# Editing a nanobody against a Hymenobacter Hpt domain protein

The target is an Hpt domain-containing protein from Hymenobacter, and the sequence used may be just one domain of it. The binding site is mostly helical, with hydrophobic side chains lying among polar and charged ones.

Target sequence: MLARGRVRQNASAPPAPPTTTTIMVFSSPHPAPEVPLYHFDRLGRLGQNPAVVREIKALFVQLVPGQVRELKLAVEAGEWLAAEQGAHSLKSMFGNLGMDEIVAQLRQVEDLARQGTDQRQQQLIVQAIDHTATVVAQCFTQDLQPAH

Starting nanobody, 126 residues: DVQLVESGGGLVQAGGSLRLSCAASGFTAKFYYMYWGRQAPGKGREWVSGITSGTSSTAYASSVKGRFTISRDNAKNTLYLQMNNLKPEDTALYYCVKVDLERLLFGDGDEDYEYWGQGTQVTVSS

This is the structural model for those sequences.
């Protein structure tokens, strides 16, 4: 059983979940990795609400591709403080969407940027992240289109 | 200085109606996901109804669907819950909640992204 994401709330009590959970999962003839490309379970009750999930998808499309581009430019320019801060912010965002592989990659960029080293390795990592963010943004853009 | 002030609760007989209000200050309500929650005596909190930013899409818990209507008056910066055909099981403290989805999405998981009002009591007698 995958651990559910942790949601910070007022200590009084959590509201009950409103709707069903949406999870995307890899499939193959051999047991595939069971961690989906993205999921909303770590957002707790809010991630179980389809209306909230739609707003999260819209916010991702609005903000995330630009933030990845800024990280890419910071790494290319050797602007290490900007790279560290950008990697940190994106790490939190992708973590909240259950994308643990990208989180590990961003942690590596964050650490290398803090040291001011391995610029080419950082560039390769951010290029892979940019590809994934583009794919997710395309999926979210498709999901946001009105039904016919 | 975010504030959420609920009002409109009270004692009502089963089958009756109430309209709850949540006056928001310190932010513009239409730009945030907002919802009503409730907590019955001796029970945990329950999400009741939410309204999205922008297009004002609404959603309802199955226990209240068809009886409750969430709405927002942007000129008054106020969220409403119209409650019709009230039942004794609707008895609860009702809370208005503001959600900062950007903080939720980009936060480190230890930042508060929900802001709660103090609540207004609704009591439904038979």
């Amino acid at each position: 059983m995958l651990a559910r994401g942790r949601v910070r709330q007022n200590a009084s009590a959590p509201p009950a979940p409103p709707t069903t959970t949406t999870i995307m999962v890899f499939s193959s003839p051999h047991p595939a990795p069971e961690v989906p490309l993205y999921h909303f379970d770590r957002l707790g009750r809010l991630g179980q609400n389809p209306a909230v999930v739609r707003e999260i998808k819209a916010l991702f499309v609005q903000l995330v591709p630009g933030q990845v581009r800024e990280l890419k430019l910071a790494v290319e320019a050797g602007e290490w403080l900007a790279a560290e801060q950008g990697a940190h912010s994106l790490k939190s965002m992708f973590g909240n969407l259950g994308m643990d592989e990208i989180v590990a990659q961003l942690r590596q960029v964050e650490d290398l940027a803090r040291q001011g080293t391995d610029q080419r390795q950082q560039q390769l990592i951010v290029q892979a992240i940019d590809h994934t963010a583009t794919v997710v943004a395309q999926c979210f853009t498709q999901d946001l289109q009105p039904a016919h | 200085d975010v504030q959420l002030v609920e009002s409109g609760g009270g004692l009502v007989q089963a089958g009756g109606s109430l309209r709850l209000s949540c006056a928001a200050s310190g932010f513009t309500a239409k730009f945030y996901y907002m919802y009503w929650g409730r907590q019955a005596p001796g029970k945990g909190r329950e999400w009741v109804s939410g309204i999205t930013s922008g297009t004002s899409s609404t959603a309802y818990a199955s226990s209240v669907k068809g009886r409750f209507t969430i709405s927002r008056d942007n000129a008054k910066n106020t969220l409403y819950l119209q409650m019709n055909n009230l039942k004794p099981e609707d008895t609860a403290l009702y809370y208005c909640v503001k959600v900062d989805l950007e903080r939720l999405l980009f936060g480190d998981g230890d930042e508060d992204y929900e802001y709660w009002g103090q609540g207004t009591q609704v009591t439904v007698s038979s």

All structures and outcomes here are computational predictions, not measurements, so experiments could tell a different story. Numbering runs sequentially along each chain and follows no antibody scheme. Edits are always in the nanobody, and each variant is compared with the parent sequence, the best design up to that point.

At the start, the nanobody's CDR3 loop sets Leu105 and Phe106 against a hydrophobic patch including target Leu59, Leu63 and Met93. CDR2 hydrogen-bonds to target Glu55, and CDR1 to target Asn49 and Arg45.

## Tyr33Phe, Ala59Asp and Phe106Arg

By the model, this variant is more likely to bind, and it becomes the parent sequence. Phe33 lacks the hydroxyl that bonded to target Asn49 but adds contact with target Leu46. Asp59 finds no steady partner. Arg106 keeps target Met93 while losing Leu63, Val64 and Gln67. The pose shifts, bringing the nanobody's Phe31 onto target Leu59 and Gln62, which may offset that loss.

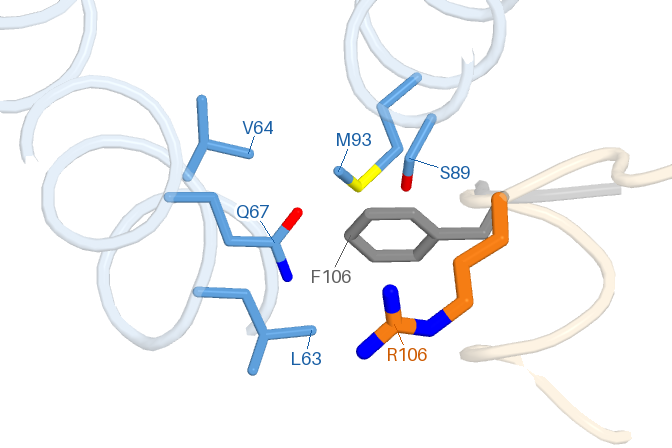
Phe106Arg near target Leu63, Val64, Gln67 and Met93, with the old side chain gray, the new one orange and target residues blue. Throughout, dashed lines are the polar contacts of just the one model drawn; a bond that most other predictions lack is treated as absent in the text.

## Phe31Leu and Gly107Leu

This pair is far less likely to bind in the model and is discarded. Phe31 lay against target Leu59 and Gln62, while Gly107 only grazed target Ser92 and Asn96. The variant cannot be placed reliably, so there are no new contacts to explain the drop.

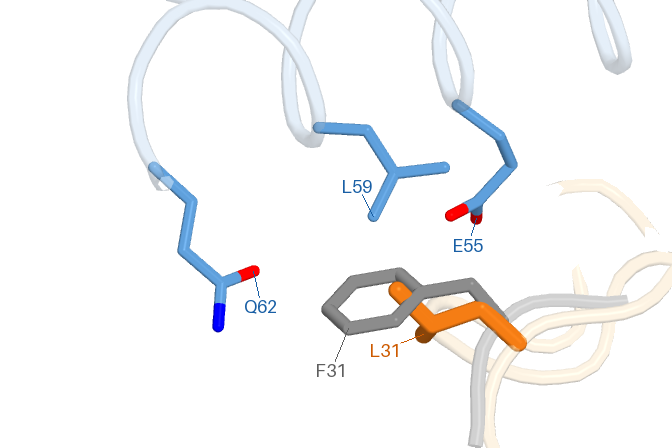
Phe31Leu with target Glu55, Leu59 and Gln62.

## Phe31Leu and Glu114Ile

The modelled chance of binding falls sharply, and the parent sequence stays. Besides removing the ring at 31, this variant replaces a glutamate that touched target Gly5. Again no dependable pose emerges. The shared Leu31 is a suspect, though it has not been tested alone.

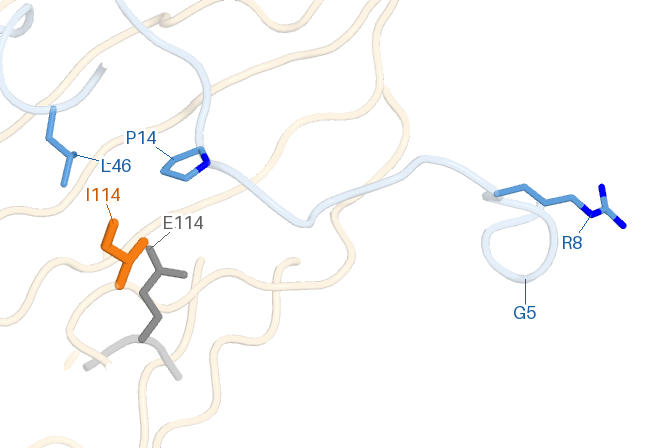
Glu114Ile with target Gly5, Arg8, Pro14 and Leu46.

## Phe31Ile and Glu114Leu

The model finds this variant less likely to bind, so it is dropped. Ile31 keeps target Leu59 but trades Gln62 for Glu55, and Leu114 has no lasting contact. As the pose moves, the nanobody's Trp47 leaves target Ser12, Ala13 and Pro14. A branched side chain may be a poor substitute for a flat ring.

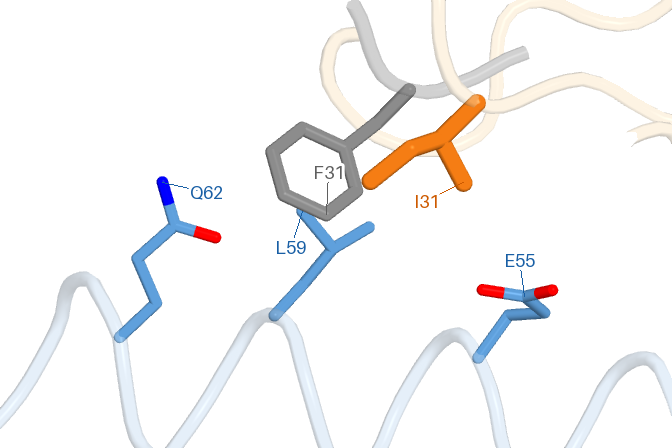
Phe31Ile with target Glu55, Leu59 and Gln62.

## Phe31Leu and Tyr35Asp

Binding is predicted to be much less likely, and neither edit is kept. Asp35 forms a salt bridge with target Arg45, where Tyr35 had no steady contact. However, Leu31 retains only target Leu59, and the nanobody's Trp47 loses its contacts in the shifted pose. An attractive new charge pair does not guarantee a better design.

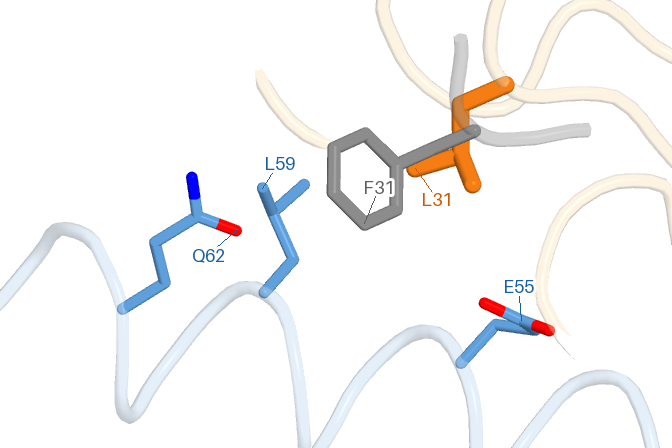
Phe31Leu with target Glu55, Leu59 and Gln62.

## Glu102Lys and Gly107Arg

These edits leave the nanobody far less likely to bind, by the model, and are rejected. Lys102 touches target Leu59 as the glutamate did, and Arg107 gains hydrogen bonds to target Ser92 and Asn96. Yet the nanobody's Phe31 comes off target Leu59 and Gln62. Added bulk or positive charge in CDR3 may force this change of pose.

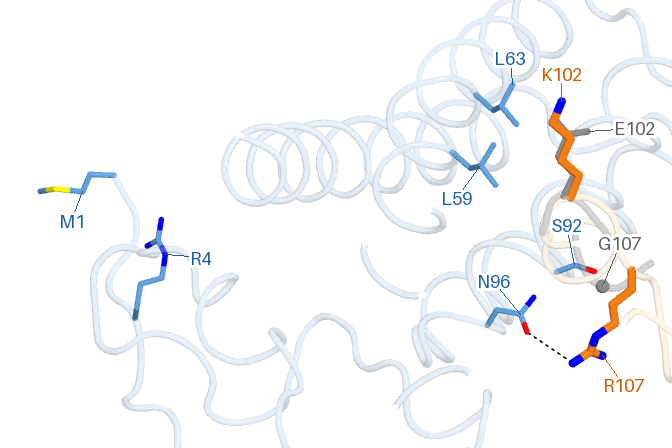
Gly107Arg and Glu102Lys with target residues including Leu59, Leu63, Ser92 and Asn96.

## Ser56Gly and Arg106Phe

The model rates this variant more likely to bind, making it the new parent sequence. Arg106 touched only target Met93, whereas the restored phenylalanine also covers Leu59, Leu63, Val64 and Gln67. A nonpolar ring suits this largely hydrophobic surface and may contribute to the gain. Position 56 has no steady contact before or after, but glycine could help indirectly, since the nearby nanobody residues Thr52 and Thr55 gain hydrogen bonds to target Glu55.

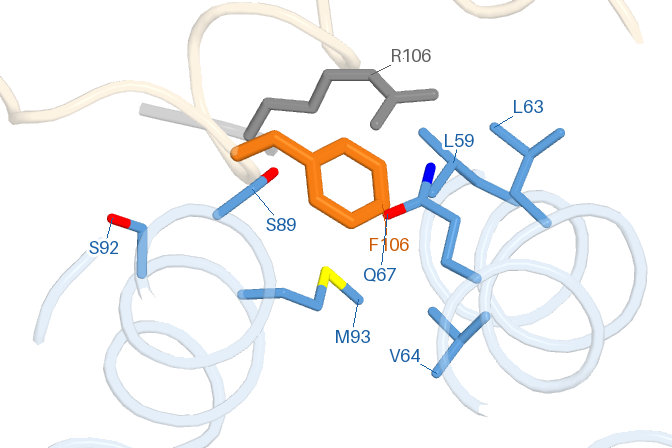
Arg106Phe with target residues including Leu59, Leu63, Val64, Gln67 and Met93.

## Tyr35Ile, Glu102Ile and Gly107Ser

This variant is about as likely to bind as the parent sequence, by the model, and does not replace it. Ile35 picks up target Leu2, Ile102 keeps target Leu63, and Ser107 preserves the backbone hydrogen bond to target Ser92. With a shift in pose, the nanobody's Asp59 bonds to target Asn49 while its Phe106 loses target Leu63. These gains and losses may cancel.

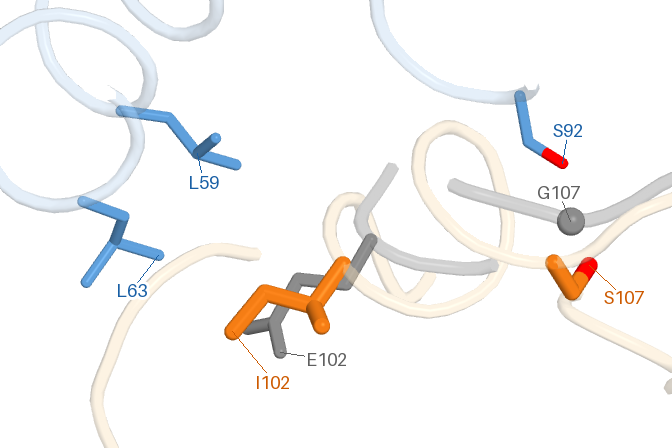
Glu102Ile and Gly107Ser with target Leu59, Leu63 and Ser92.

## Phe33Tyr and Gly54Val

Binding becomes more likely in the model, and both edits enter the parent sequence. Tyr33 gives up target Leu46, stays on Val52 and recovers the hydrogen bond to Asn49, a natural partner for its hydroxyl. Val54 keeps glycine's backbone bond to target Glu55. The restored bond is the visible gain, but valine might also help by stiffening CDR2.

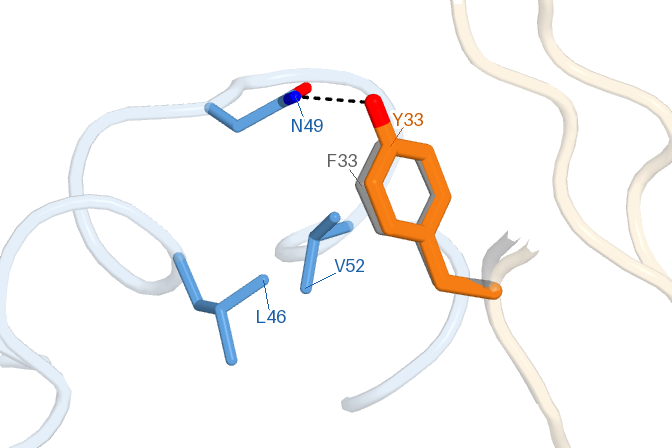
Phe33Tyr with target Leu46, Asn49 and Val52.

## Phe31Lys and Gly56His

The prediction is that this variant is less likely to bind, and it is set aside. In the parent sequence, Phe31 spans target Glu55, Ala58, Leu59, Gln62 and Leu63. Lys31 holds only Leu59, and His56 has no steady partner. The pose changes, breaking hydrogen bonds from the nanobody's Lys30 and Thr52. A flexible, charged chain probably covers this helix face poorly.

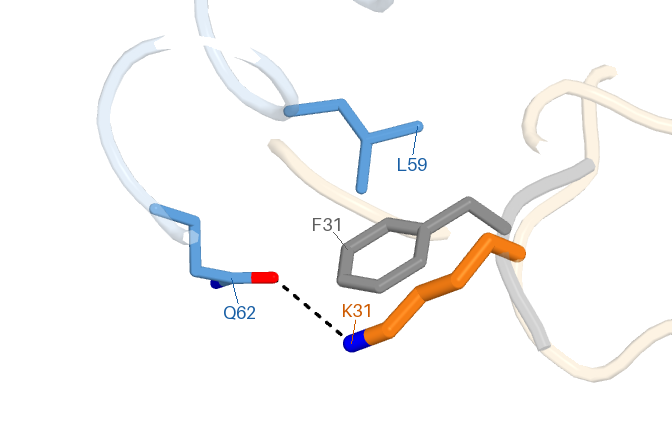
Phe31Lys with target Leu59 and Gln62, the old binder superimposed on the new pose.

## Tyr32Ser, Leu104Ala and Leu105Phe

Together these make binding less likely, by the model, so none is retained. Position 32 stays marginal. Ala104 loses target Leu43 but gains a backbone bond to Asn96. Phe105 reaches target Phe60 and Leu97, yet loses Leu43 and the backbone-to-backbone bond with Met93. The nanobody's Ser53 and Gly107 each lose a hydrogen bond too. The larger ring may disturb how the loop sits.

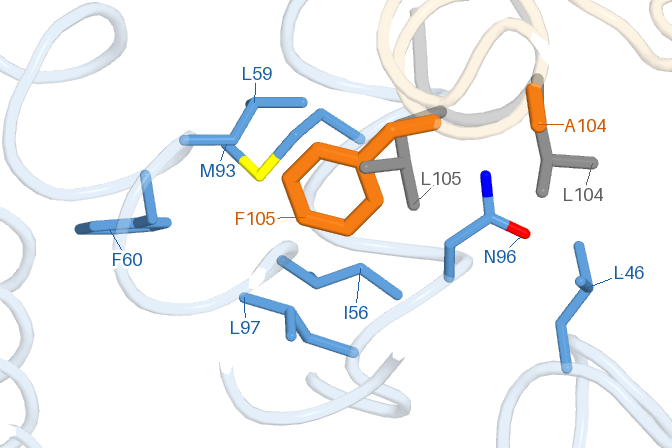
Leu105Phe and Leu104Ala with target residues including Ile56, Phe60, Met93, Asn96 and Leu97.

## Tyr33Glu, Leu101Ile and Phe106Met

The model judges this variant less likely to bind, leaving the parent sequence unchanged. Glu33 stays on target Val52 but loses the bond to Asn49, while Ile101 touches target Glu55 as leucine did. In the altered pose, Met106 retains only target Met93 from the ring's broad patch, suggesting that hydrophobicity alone is not enough.

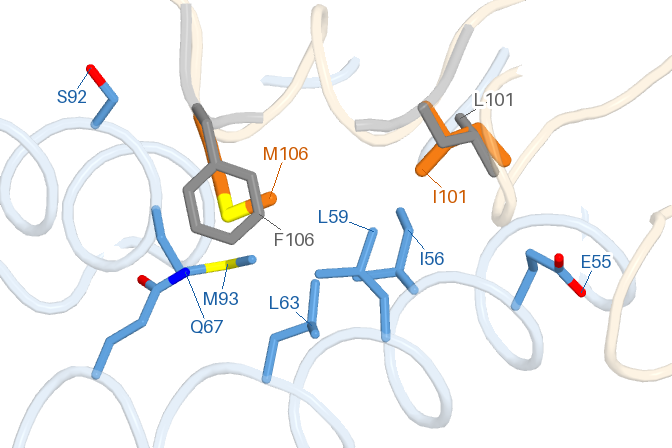
Phe106Met and Leu101Ile with target residues including Glu55, Leu63 and Met93, the old binder superimposed on the new pose.

## Phe31Leu and Ser53Glu

Here the computed likelihood of binding drops steeply, and the edits are discarded. Leu31 contacts only target Leu59. Glu53 keeps the backbone bond to target Glu55 but loses serine's side-chain bond, and the two negative charges may repel. The nanobody moves, and its Leu105 loses target Leu59.

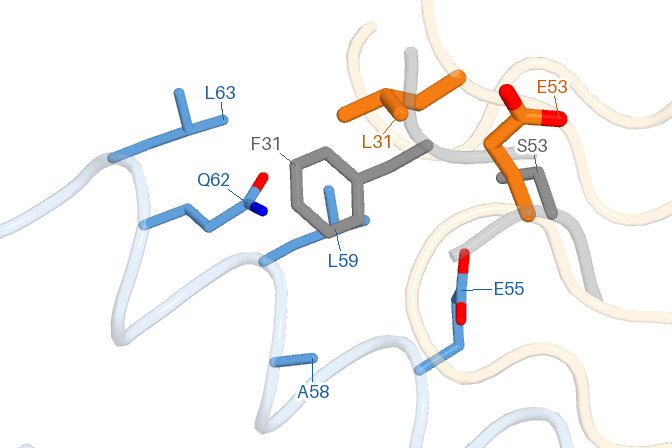
Phe31Leu and Ser53Glu with target Glu55, Ala58, Leu59, Gln62 and Leu63.

## Phe31Tyr and Phe106Gly

By the model, the result is less likely to bind and is not carried forward. Tyr31 keeps most of phenylalanine's contacts, missing target Leu63. Gly106 abandons the hydrophobic patch and merely brushes target Ser92, and the pose shifts. Position 106 loses more contact, though the effects of the two edits cannot be separated.

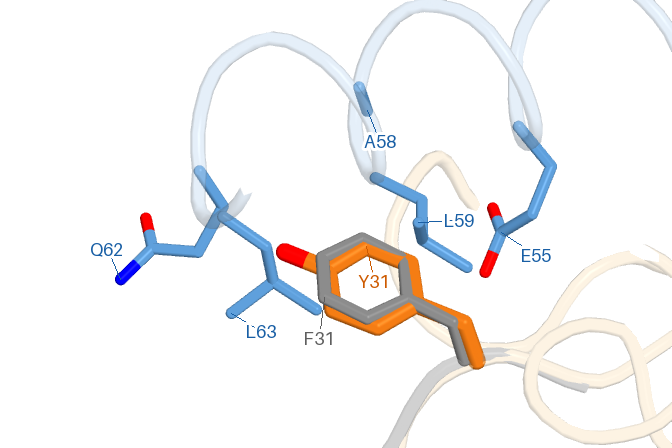
Phe31Tyr with target Glu55, Ala58, Leu59, Gln62 and Leu63.

## Tyr32Arg and Leu105Tyr

This combination is far less likely to bind, according to the model, and is rejected. Arg32 gains packing against target Glu55 and Leu59. Tyr105, however, leaves leucine's place among target Leu43, Ile56, Leu59 and Met93 for Arg42, Ser92, Gly95 and Val103. The pose rearranges, perhaps because a large, polar-tipped ring fits that hydrophobic pocket badly.

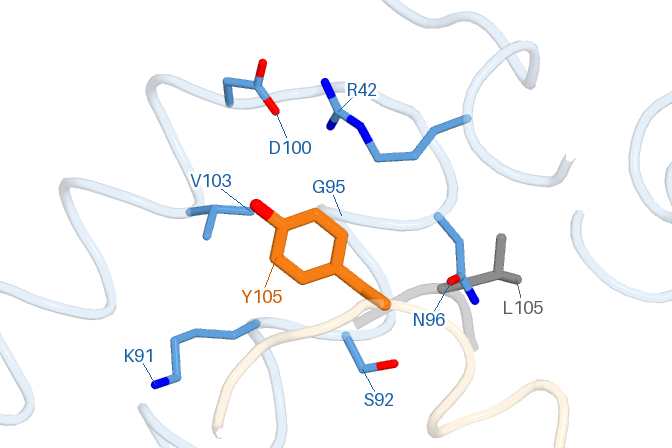
Leu105Tyr with target residues including Arg42, Ser92, Gly95 and Val103, the old binder superimposed on the new pose.

## Phe31Leu, Thr55Ser and Phe106Ile

The model makes binding much less likely for this variant, so the parent sequence stands. Leu31 keeps only target Glu55 and Leu59, and Ile106 only target Leu63. The nanobody's Ser55 loses threonine's hydrogen bonds to target Glu55. With the pose shifted and all of these regions affected, no single edit can take the blame.

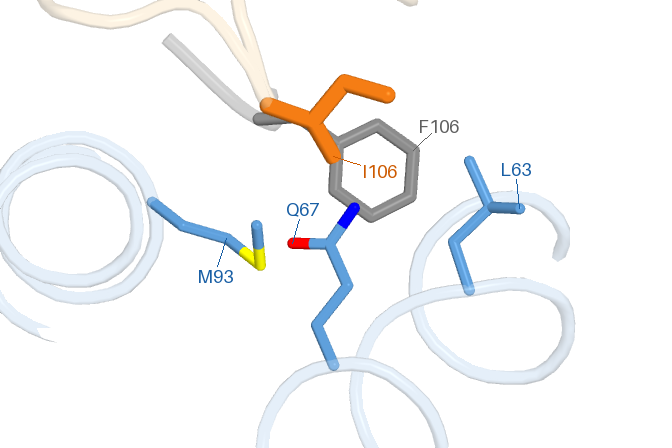
Phe106Ile with target Leu63, Gln67 and Met93, the old binder superimposed on the new pose.

## The final design

The best design overall is the variant made with Phe33Tyr and Gly54Val.

Final sequence: DVQLVESGGGLVQAGGSLRLSCAASGFTAKFYYMYWGRQAPGKGREWVSGITSVTGSTDYASSVKGRFTISRDNAKNTLYLQMNNLKPEDTALYYCVKVDLERLLFGDGDEDYEYWGQGTQVTVSS

By the model, it is far more likely to bind than the starting nanobody, and its interface is predicted with confidence. Positions 33 and 106 are back to their original residues, leaving Gly54Val, Ser56Gly and Ala59Asp as the net edits. Asp59 now hydrogen-bonds to target Asn49. The other two may act through the shape of CDR2, but none was tested alone.

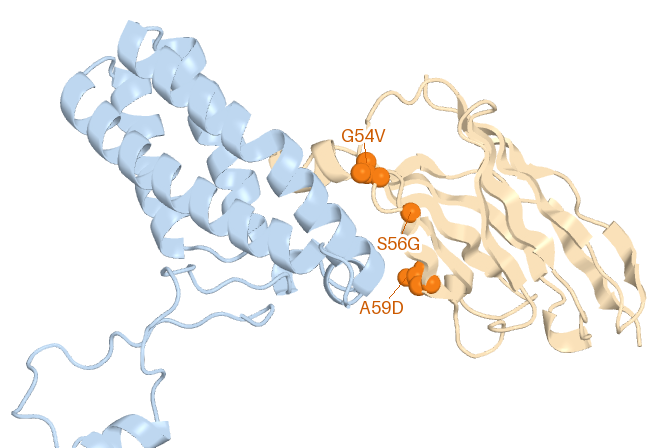
The final complex, with the target pale blue, the binder pale orange and side chains that differ from the start as orange spheres.

## What this target wants from a binder

The predictions favor phenylalanine at nanobody position 31, across the target helix from Glu55 to Leu63, and at 106, over target Leu59, Leu63, Val64 and Met93. They favor leucine at 105, tucked among target Leu43, Ile56 and Met93.

Around this core, they favor neutral hydrogen-bond donors facing target Glu55, supplied by the nanobody's Thr52, Ser53 and Thr55. Its Tyr33 and Asp59 provide partners for target Asn49, and a small residue at 107 is enough for the backbone bond to target Ser92.

Since edits always came in groups, the cautions are inferences. The predictions argue against replacing Phe31, especially with leucine, shrinking Phe106, putting a ring at 105 or bulk at 107, and placing an acid beside target Glu55. A new salt bridge or hydrogen bond is not expected to make up for disturbing the hydrophobic core.